Tuning a nanobody against a Hippea chaperone

A surface that mixes greasy side chains with charged ones poses a chemical problem: a binder must cover the nonpolar patches without stranding charges away from water. The helices and loops of this site, on a TorD/DmsD family molecular chaperone from Hippea, form such a surface. All structures and binding outcomes here are predictions, with no experimental measurements behind them.

The target sequence is: MDRPNTSPSFLAGRRAFSLDVKGLSVALGLCADLLFYPDEDIRQDLKNLFGLVNISTEEVEGLLEGLSLEDLQAHYIALFDVNRESIQCVPYESWWQKGRLMGDVAIELKDFYRSCGFDFNEDEFKMPADHVSLQIAFICRLLDEGMVDEACFMINKHTDWIGRLYSCVEQRSKIYGKLLRITLDLINDIKEGELCRRES

The starting nanobody is: QVQLQESGGGLVQPGGSLRLSCAASGTTFNILNMGWYRQAPGKERELVASIIYEDIAFYAESVEGRFTISRDNVKNTLYLQMNSLKPEDTAMYYCRDKFRLSWGQGTQVTVSS

Predicted complex (target, then binder):
């Protein structure tokens, strides 16, 4: 098994990456993009992410292994599309909380985004507010605006389910498993860092 | 809804320069993760440059050192400064918020003698 050059991610009180809050926010933004449906070639975005988090960019070629964009799109749909009879890994928080799509979690998140001053337009996003990509993008956005308390709230309340999504995906996809691993490690670095550290 | 309007394209000789603009209005998750893309005739769209946070830029290898992405927060405008233009830079150029699934009209850049 080819292990990435990064250490195992779960060190108590230790961070997986040596990034400041700006670097963590940028890396999360790239993860959000890469966890969204791949409507364009993602090779450069993968290289940008891996370079930022100090993973060899040569791994990008291995993960893509000559897949065309059409191949990657078909893989994404097979893995994440809730409308398929053989749905594999559901990328919506409401499913993992309540066993149903478009539930109260999606409404709660839409209202929260708006209360933070961000106009969430459902016509522009062809998916509910509790999609993993949108949640991560929103956390990135909150960090960029200096809304630290709100970012920490999102991380503490709305990201635990992503570990369960990861467990589903890692069995089925090298590329999306790797992306979710990086995403979880970034979230943990923020959670264990000075920004969101609980005081006692 | 975010509205994005590209401008600044045109016809230019090899070695010349152009500055593209993208005016943004109305914002969801605003313009924090923006990019310039291009599509040459008969080719797929490709990412040319992106800017994340306020000033962290990423570039395609084919344009690195020649193109500069930037933004003006007062004007809410994204820019692409293109120097040392080559015929292979000829394409329709688009700006995009990466969470949108639709594309604007773009602005044409043509590099020929």
């Amino acid at each position: 098994m080819d292990r990435p050059n990064t250490s195992p991610s779960f060190l108590a009180g230790r961070r997986a990456f040596s990034l400041d809050v700006k670097g963590l926010s940028v890396a999360l933004g790239l993860c959000a993009d890469l966890l969204f449906y791949p409507d364009e070639d993602i090779r450069q975005d993968l290289k940008n992410l891996f370079g930022l988090v100090n993973i060899s960019t040569e791994e990008v070629e291995g993960l893509l292994e000559g897949l065309s964009l059409e191949d990657l799109q078909a893989h994404y749909i097979a893995l994440f599309d809730v409308n398929r009879e053989s749905i594999q890994c559901v990328p919506y928080e409401s499913w993992w909380q309540k066993g149903r799509l478009m539930g109260d979690v999606a409404i709660e998140l839409k209202d929260f985004y708006r209360s933070c001053g961000f106009d969430f337009n459902e016509d522009e996003f062809k998916m509910p507010a509790d999609h993993v990509s949108l949640q991560i993008a929103f956390i990135c956005r909150l960090l960029d605006e200096g809304m630290v308390d709100e970012a920490c709230f999102m991380i503490n309340k709305h990201t635990d389910w992503i570990g369960r999504l990861y467990s589903c995906v890692e069995q089925r996809s090298k590329i999306y498993g790797k992306l979710l691993r990086i995403t979880l490690d970034l979230i943990n670095d923020i959670k264990e860092g000075e920004l969101c550290r609980r005081e006692s | 809804q975010v509205q994005l309007q590209e401008s600044g394209g045109g016809l230019v000789q090899p070695g010349g320069s152009l500055r593209l603009s993208c005016a943004a209005s109305g914002t969801t998750f605003n313009i924090l993760n923006m990019g310039w893309y291009r599509q040459a005739p008969g080719k797929e769209r490709e990412l040319v440059a992106s800017i994340i946070y306020e000033d962290i830029a990423f570039y395609a290898e084919s344009v690195e050192g020649r193109f500069t992405i930037s933004r003006d927060n007062v004007k809410n405008t994204l820019y692409l400064q293109m120097n040392s233009l080559k015929p292979e830079d000829t394409a329709m150029y688009y700006c995009r918020d990466k969470f949108r699934l639709s594309w604007g009209q773009g602005t044409q850049v043509t590099v020929s003698s």

Residues are numbered sequentially along each chain, not by an antibody scheme. Each design is compared with the parent, the best nanobody so far. The starting nanobody has no reliably modelled position on the target, so its residues have no known contacts.

The first design, R100Y, exchanges a positive charge in the nanobody's CDR3 loop for an aromatic ring. In the event of R100Y, affinity will probably decrease. The pose remains uncertain, so no contact explains the loss.

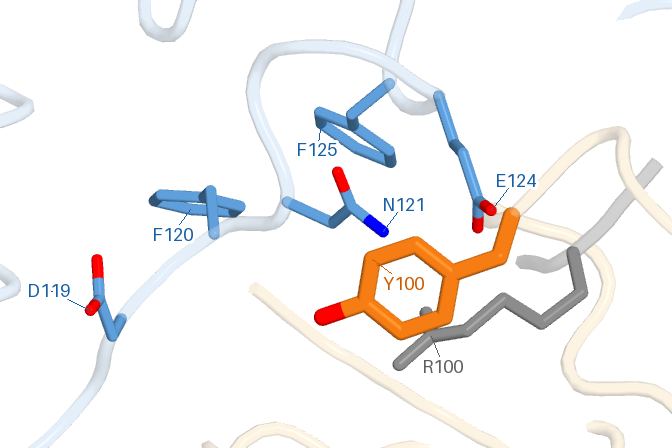
R100Y near target Asp119, Glu124 and Phe125, with the old side chain gray, the new one orange and target residues blue. Dashes in these pictures mark polar contacts in a single prediction; the description keeps to bonds found in a majority of the models.

Next door, L101V shortens a nonpolar side chain. If it is applied, binding is predicted to stay about flat. Val101 rests against target Lys126, but this brings no clear gain, and the parent is retained.

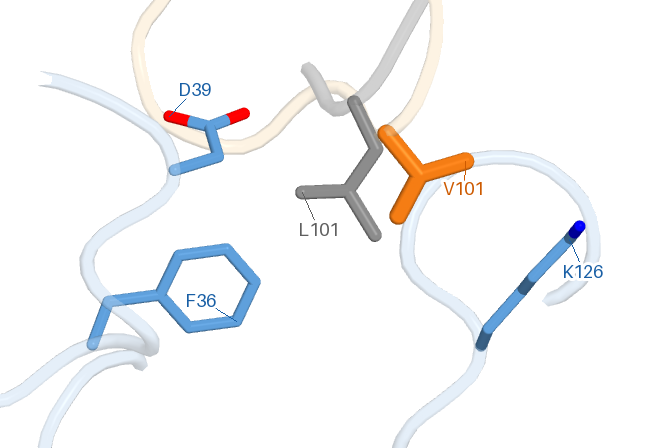
L101V with target Phe36, Asp39 and Lys126.

R100F puts a ring at position 100 without tyrosine's hydroxyl. With R100F, the nanobody is expected to grip the target less well. Its placement is still unresolved, though the two aromatic replacements together suggest that arginine's charge or flexibility is useful.

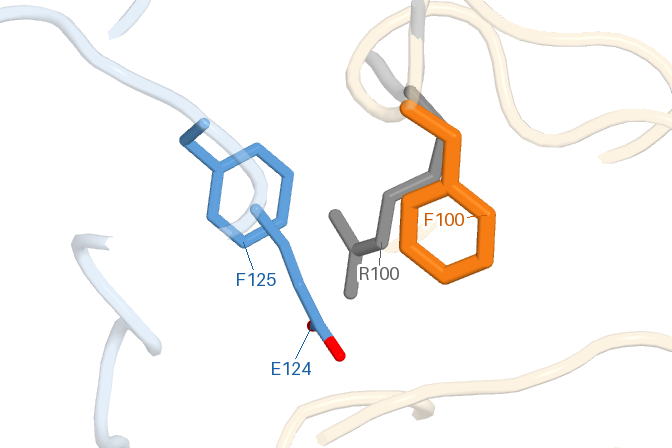
R100F with target Glu124 and Phe125.

K98L replaces another positive CDR3 residue with a hydrocarbon. In this variant, the modelled interaction is weakened. There is no dependable pose to show why.

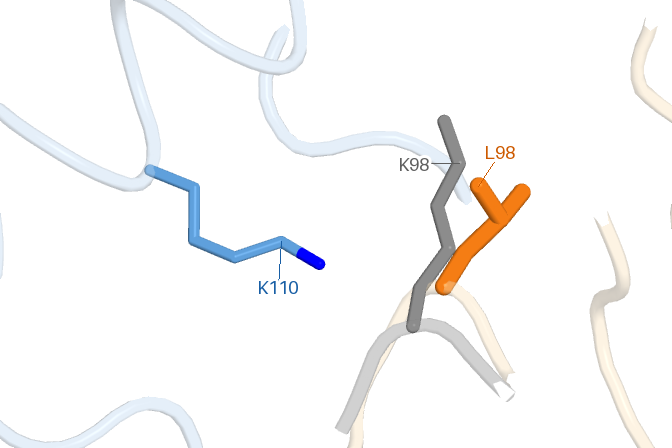
K98L with target Lys110, the old binder laid onto the new pose.

In CDR1, N30Q lengthens an amide side chain by one carbon. After this replacement, affinity will probably stay put. The chemistry changes little and the pose stays unsettled, so Asn30 remains.

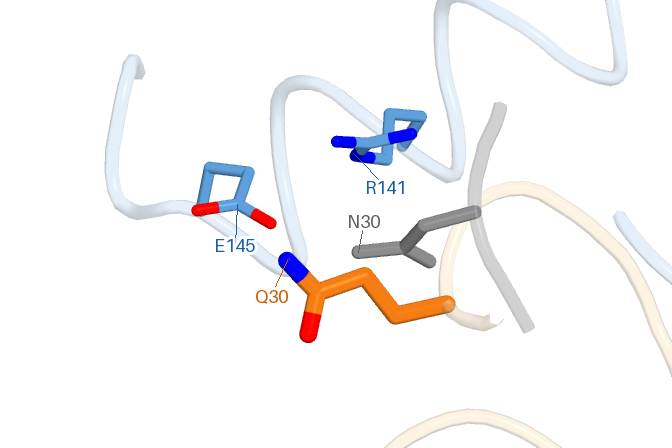
N30Q with target Arg141 and Glu145.

K98N swaps the lysine for a short, neutral, polar residue. If it is applied, predicted binding goes down. No trustworthy contacts emerge, but polarity alone seems a poor substitute for lysine.

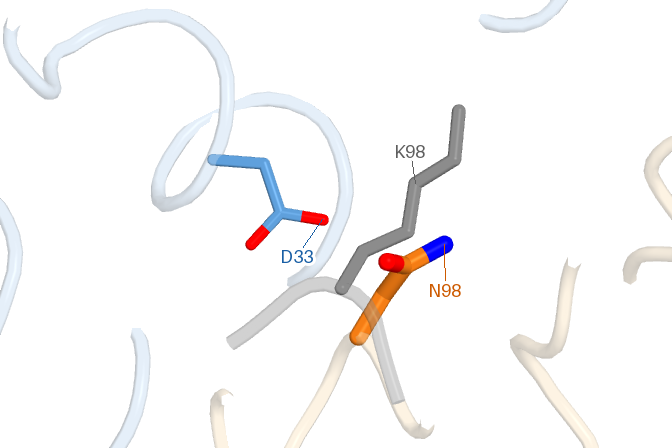
K98N with target Asp33, the old binder laid onto the new pose.

R96I places a branched nonpolar residue at the base of CDR3. With it, the computed grip is worse. The nanobody again lacks a settled position, leaving the cause open.

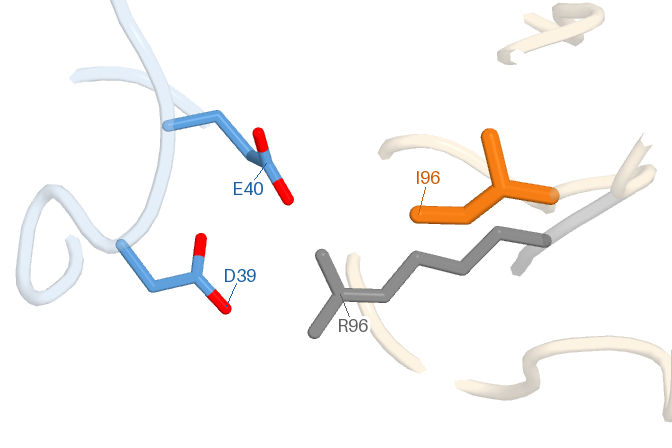
R96I with target Asp39 and Glu40.

K98E reverses the charge at position 98. In this variant, the predicted interaction is weakened, and the pose is undetermined. Nonpolar, neutral polar and acidic replacements have all lost to lysine, hinting that its long, positive side chain matters.

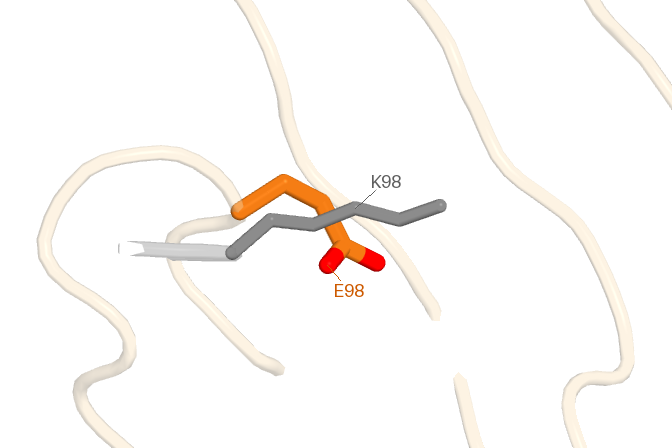
K98E, the old binder laid onto the new pose, with no target residue close enough to draw.

In CDR2, Y53P trades a large ring for proline, which restricts the backbone. In the event of Y53P, affinity will probably fall. Without a credible pose, lost packing cannot be told apart from a distorted loop.

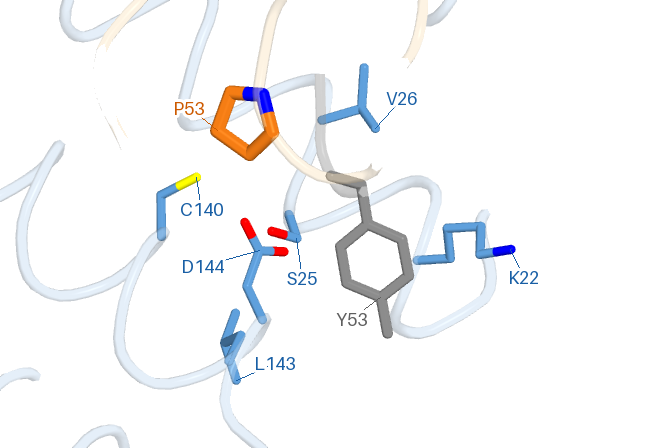
Y53P with target Ser25, Val26, Cys140 and Asp144.

The next design combines N30G in CDR1 with I56Y in CDR2, neither old residue having an established contact. If both are applied, predicted binding goes up sharply, and this design becomes the parent. Tyr56 packs against target Val26, while Gly30 only grazes target Phe125. The ring may cover a nonpolar patch and the glycine may let CDR1 settle, but neither is tested alone, so the credit belongs to the pair.

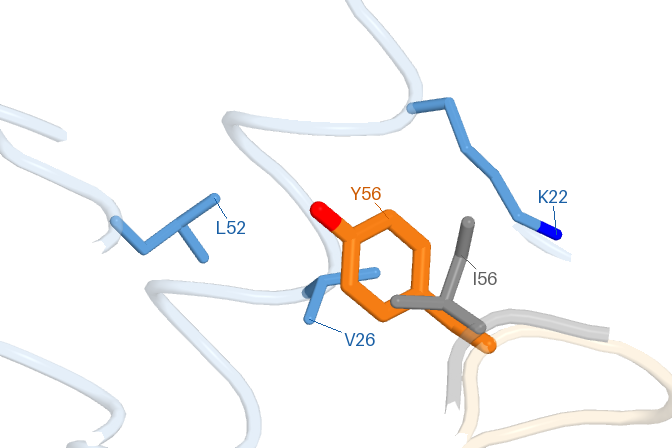
I56Y with target Lys22, Val26 and Leu52.

E54F replaces a CDR2 glutamate that has no steady contact with the target. With E54F, the nanobody is predicted to grip better, and the replacement is carried forward. Phe54 lies against target Lys22, Ser25, Leu143 and Asp144, and its backbone hydrogen-bonds to Asp144. The nanobody's Tyr53 gains contacts with target Gly29 and Ala137, while its Asp55 loses a salt bridge to Lys22, and its Leu32 and Phe99 lose some packing. Covering Leu143 and removing a negative charge near Asp144 plausibly outweigh those losses.

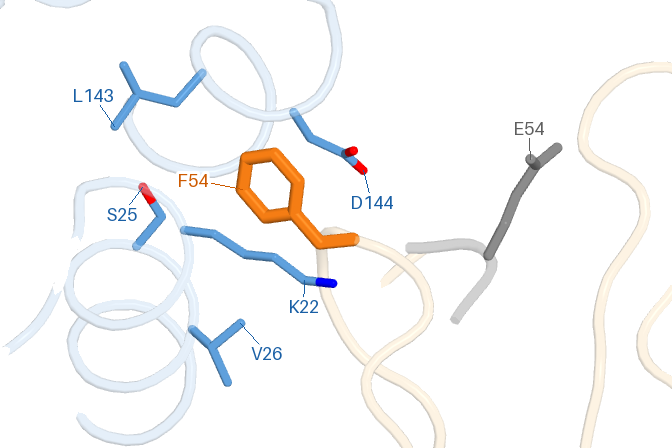
E54F with target Lys22, Ser25, Leu143 and Asp144, the old binder laid onto the new pose.

R96A truncates an arginine that now forms a salt bridge with target Asp39. In this variant, the modelled interaction is roughly preserved, and the parent stays. Ala96 makes no lasting contact, but the nanobody's Trp103 gains a hydrogen bond to Asp39 and its Phe58 meets target Val26, which may compensate. Isoleucine fared worse here in an earlier parent, so this tolerance may depend on the side chain or its surroundings.

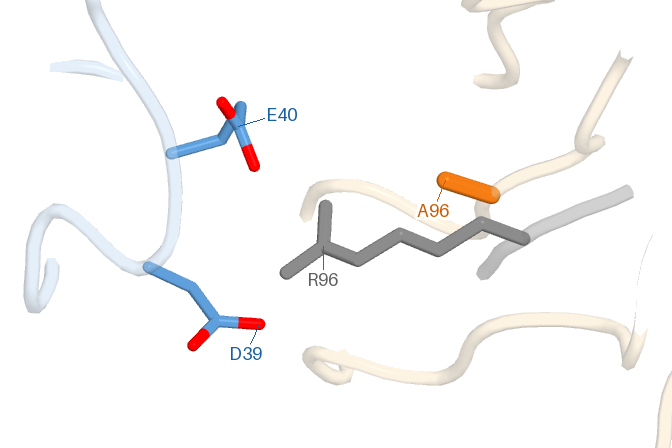
R96A with target Asp39 and Glu40.

Y53V shrinks a tyrosine that touches target Gly29, Ala137, Cys140, Arg141 and Asp144 and hydrogen-bonds to the Ala137 backbone. In the event of Y53V, affinity will probably increase, making this the new parent. Val53 keeps Cys140 and Asp144 and picks up Ser25 and Val26. Elsewhere, the nanobody's Asn33 hydrogen-bonds to the Gly29 backbone, its Ile52 reaches Val26, and its Lys98 gives up a salt bridge with target Asp45 while gaining packing on Phe36. A compact side chain may let the loops seat more closely, provided it avoids the backbone constraint of proline, which lost earlier.

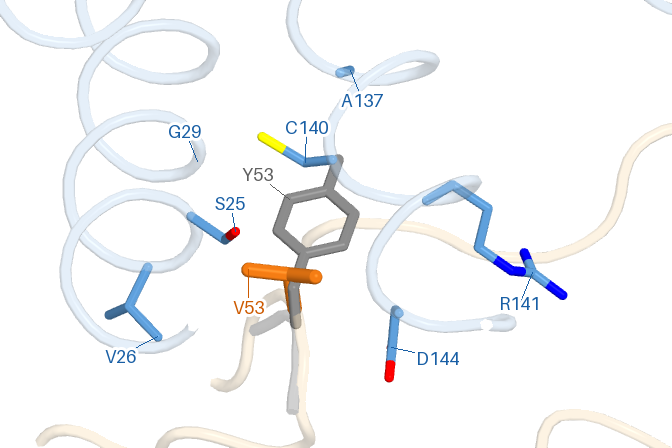
Y53V with target Ser25, Val26, Gly29, Ala137, Cys140 and Asp144.

F54L substitutes a smaller nonpolar group for the ring that lies on target Lys22, Ser25, Leu143 and Asp144. If it is applied, binding is expected to go down, so Phe54 stays. Leu54 retains Lys22 and Asp144, including the backbone hydrogen bond, but misses Ser25 and Leu143. CDR1 also loses packing on target Phe118, Asp119 and Phe125, though it gains Ala137. Leucine is apparently too small to span this patch.

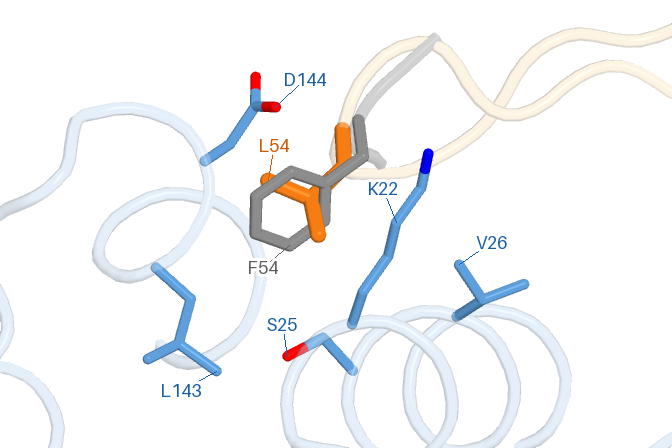
F54L with target Lys22, Ser25, Leu143 and Asp144.

R100N and L101V come together in CDR3. In the parent, Arg100 forms a salt bridge with target Glu124 and packs on it and Phe125, while Leu101 lies against target Phe36, Tyr37 and Asp39. With both replacements, the predicted grip is worse. Asn100 has no stable partner and Val101 merely brushes Asp39. The nanobody's Thr27 and Thr28 lose hydrogen bonds to Glu124 and Asp119, despite new CDR1 contacts with target Arg141 and Ala137. The earlier results at these positions cast suspicion on losing the arginine, but they come from a different parent and cannot apportion this loss.

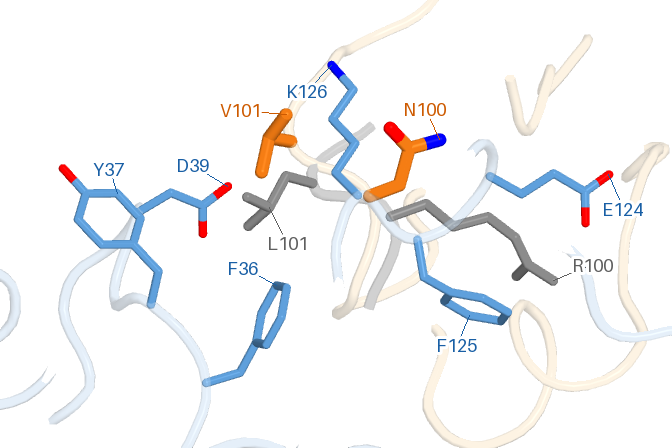
R100N and L101V with target Phe36, Tyr37, Asp39, Glu124 and Phe125.

The best design overall carries N30G, Y53V, E54F and I56Y. It has a confidently modelled interface and is predicted to bind far better than the start.

Its sequence is: QVQLQESGGGLVQPGGSLRLSCAASGTTFGILNMGWYRQAPGKERELVASIIVFDYAFYAESVEGRFTISRDNVKNTLYLQMNSLKPEDTAMYYCRDKFRLSWGQGTQVTVSS

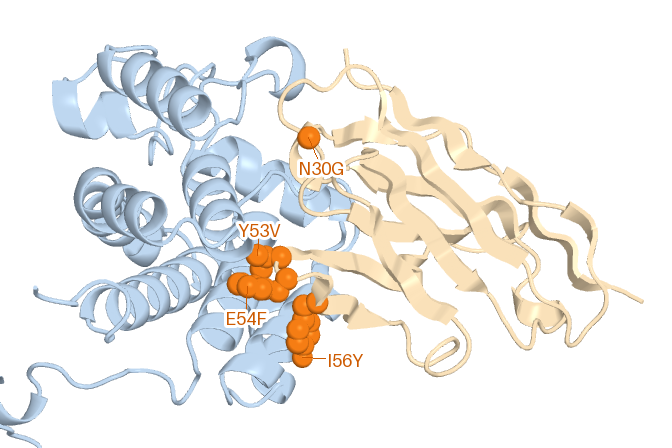
The final complex, with the target pale blue, the binder pale orange and side chains that differ from the start as orange spheres.

Against this target, the predictions favor a nonpolar CDR2 face over the helical surface around target Val26, Cys140 and Leu143: compact valine at 53, broad phenylalanine at 54, and tyrosine at 56, the last supported only together with Gly30. The nanobody's Phe29 and Phe99, though never varied, lie among the target's aromatic residues, both touching Phe125, and its Leu101 covers target Phe36 and Tyr37.

The predictions also favor long, positive side chains in CDR3, with Lys98 by target Asp33 and Phe36, and Arg100 paired with target Glu124. The salt bridge from Arg96 appears more dispensable. They argue against the tested substitutes for Lys98 and Arg100, isoleucine at 96, proline at 53, and glutamate or leucine at 54.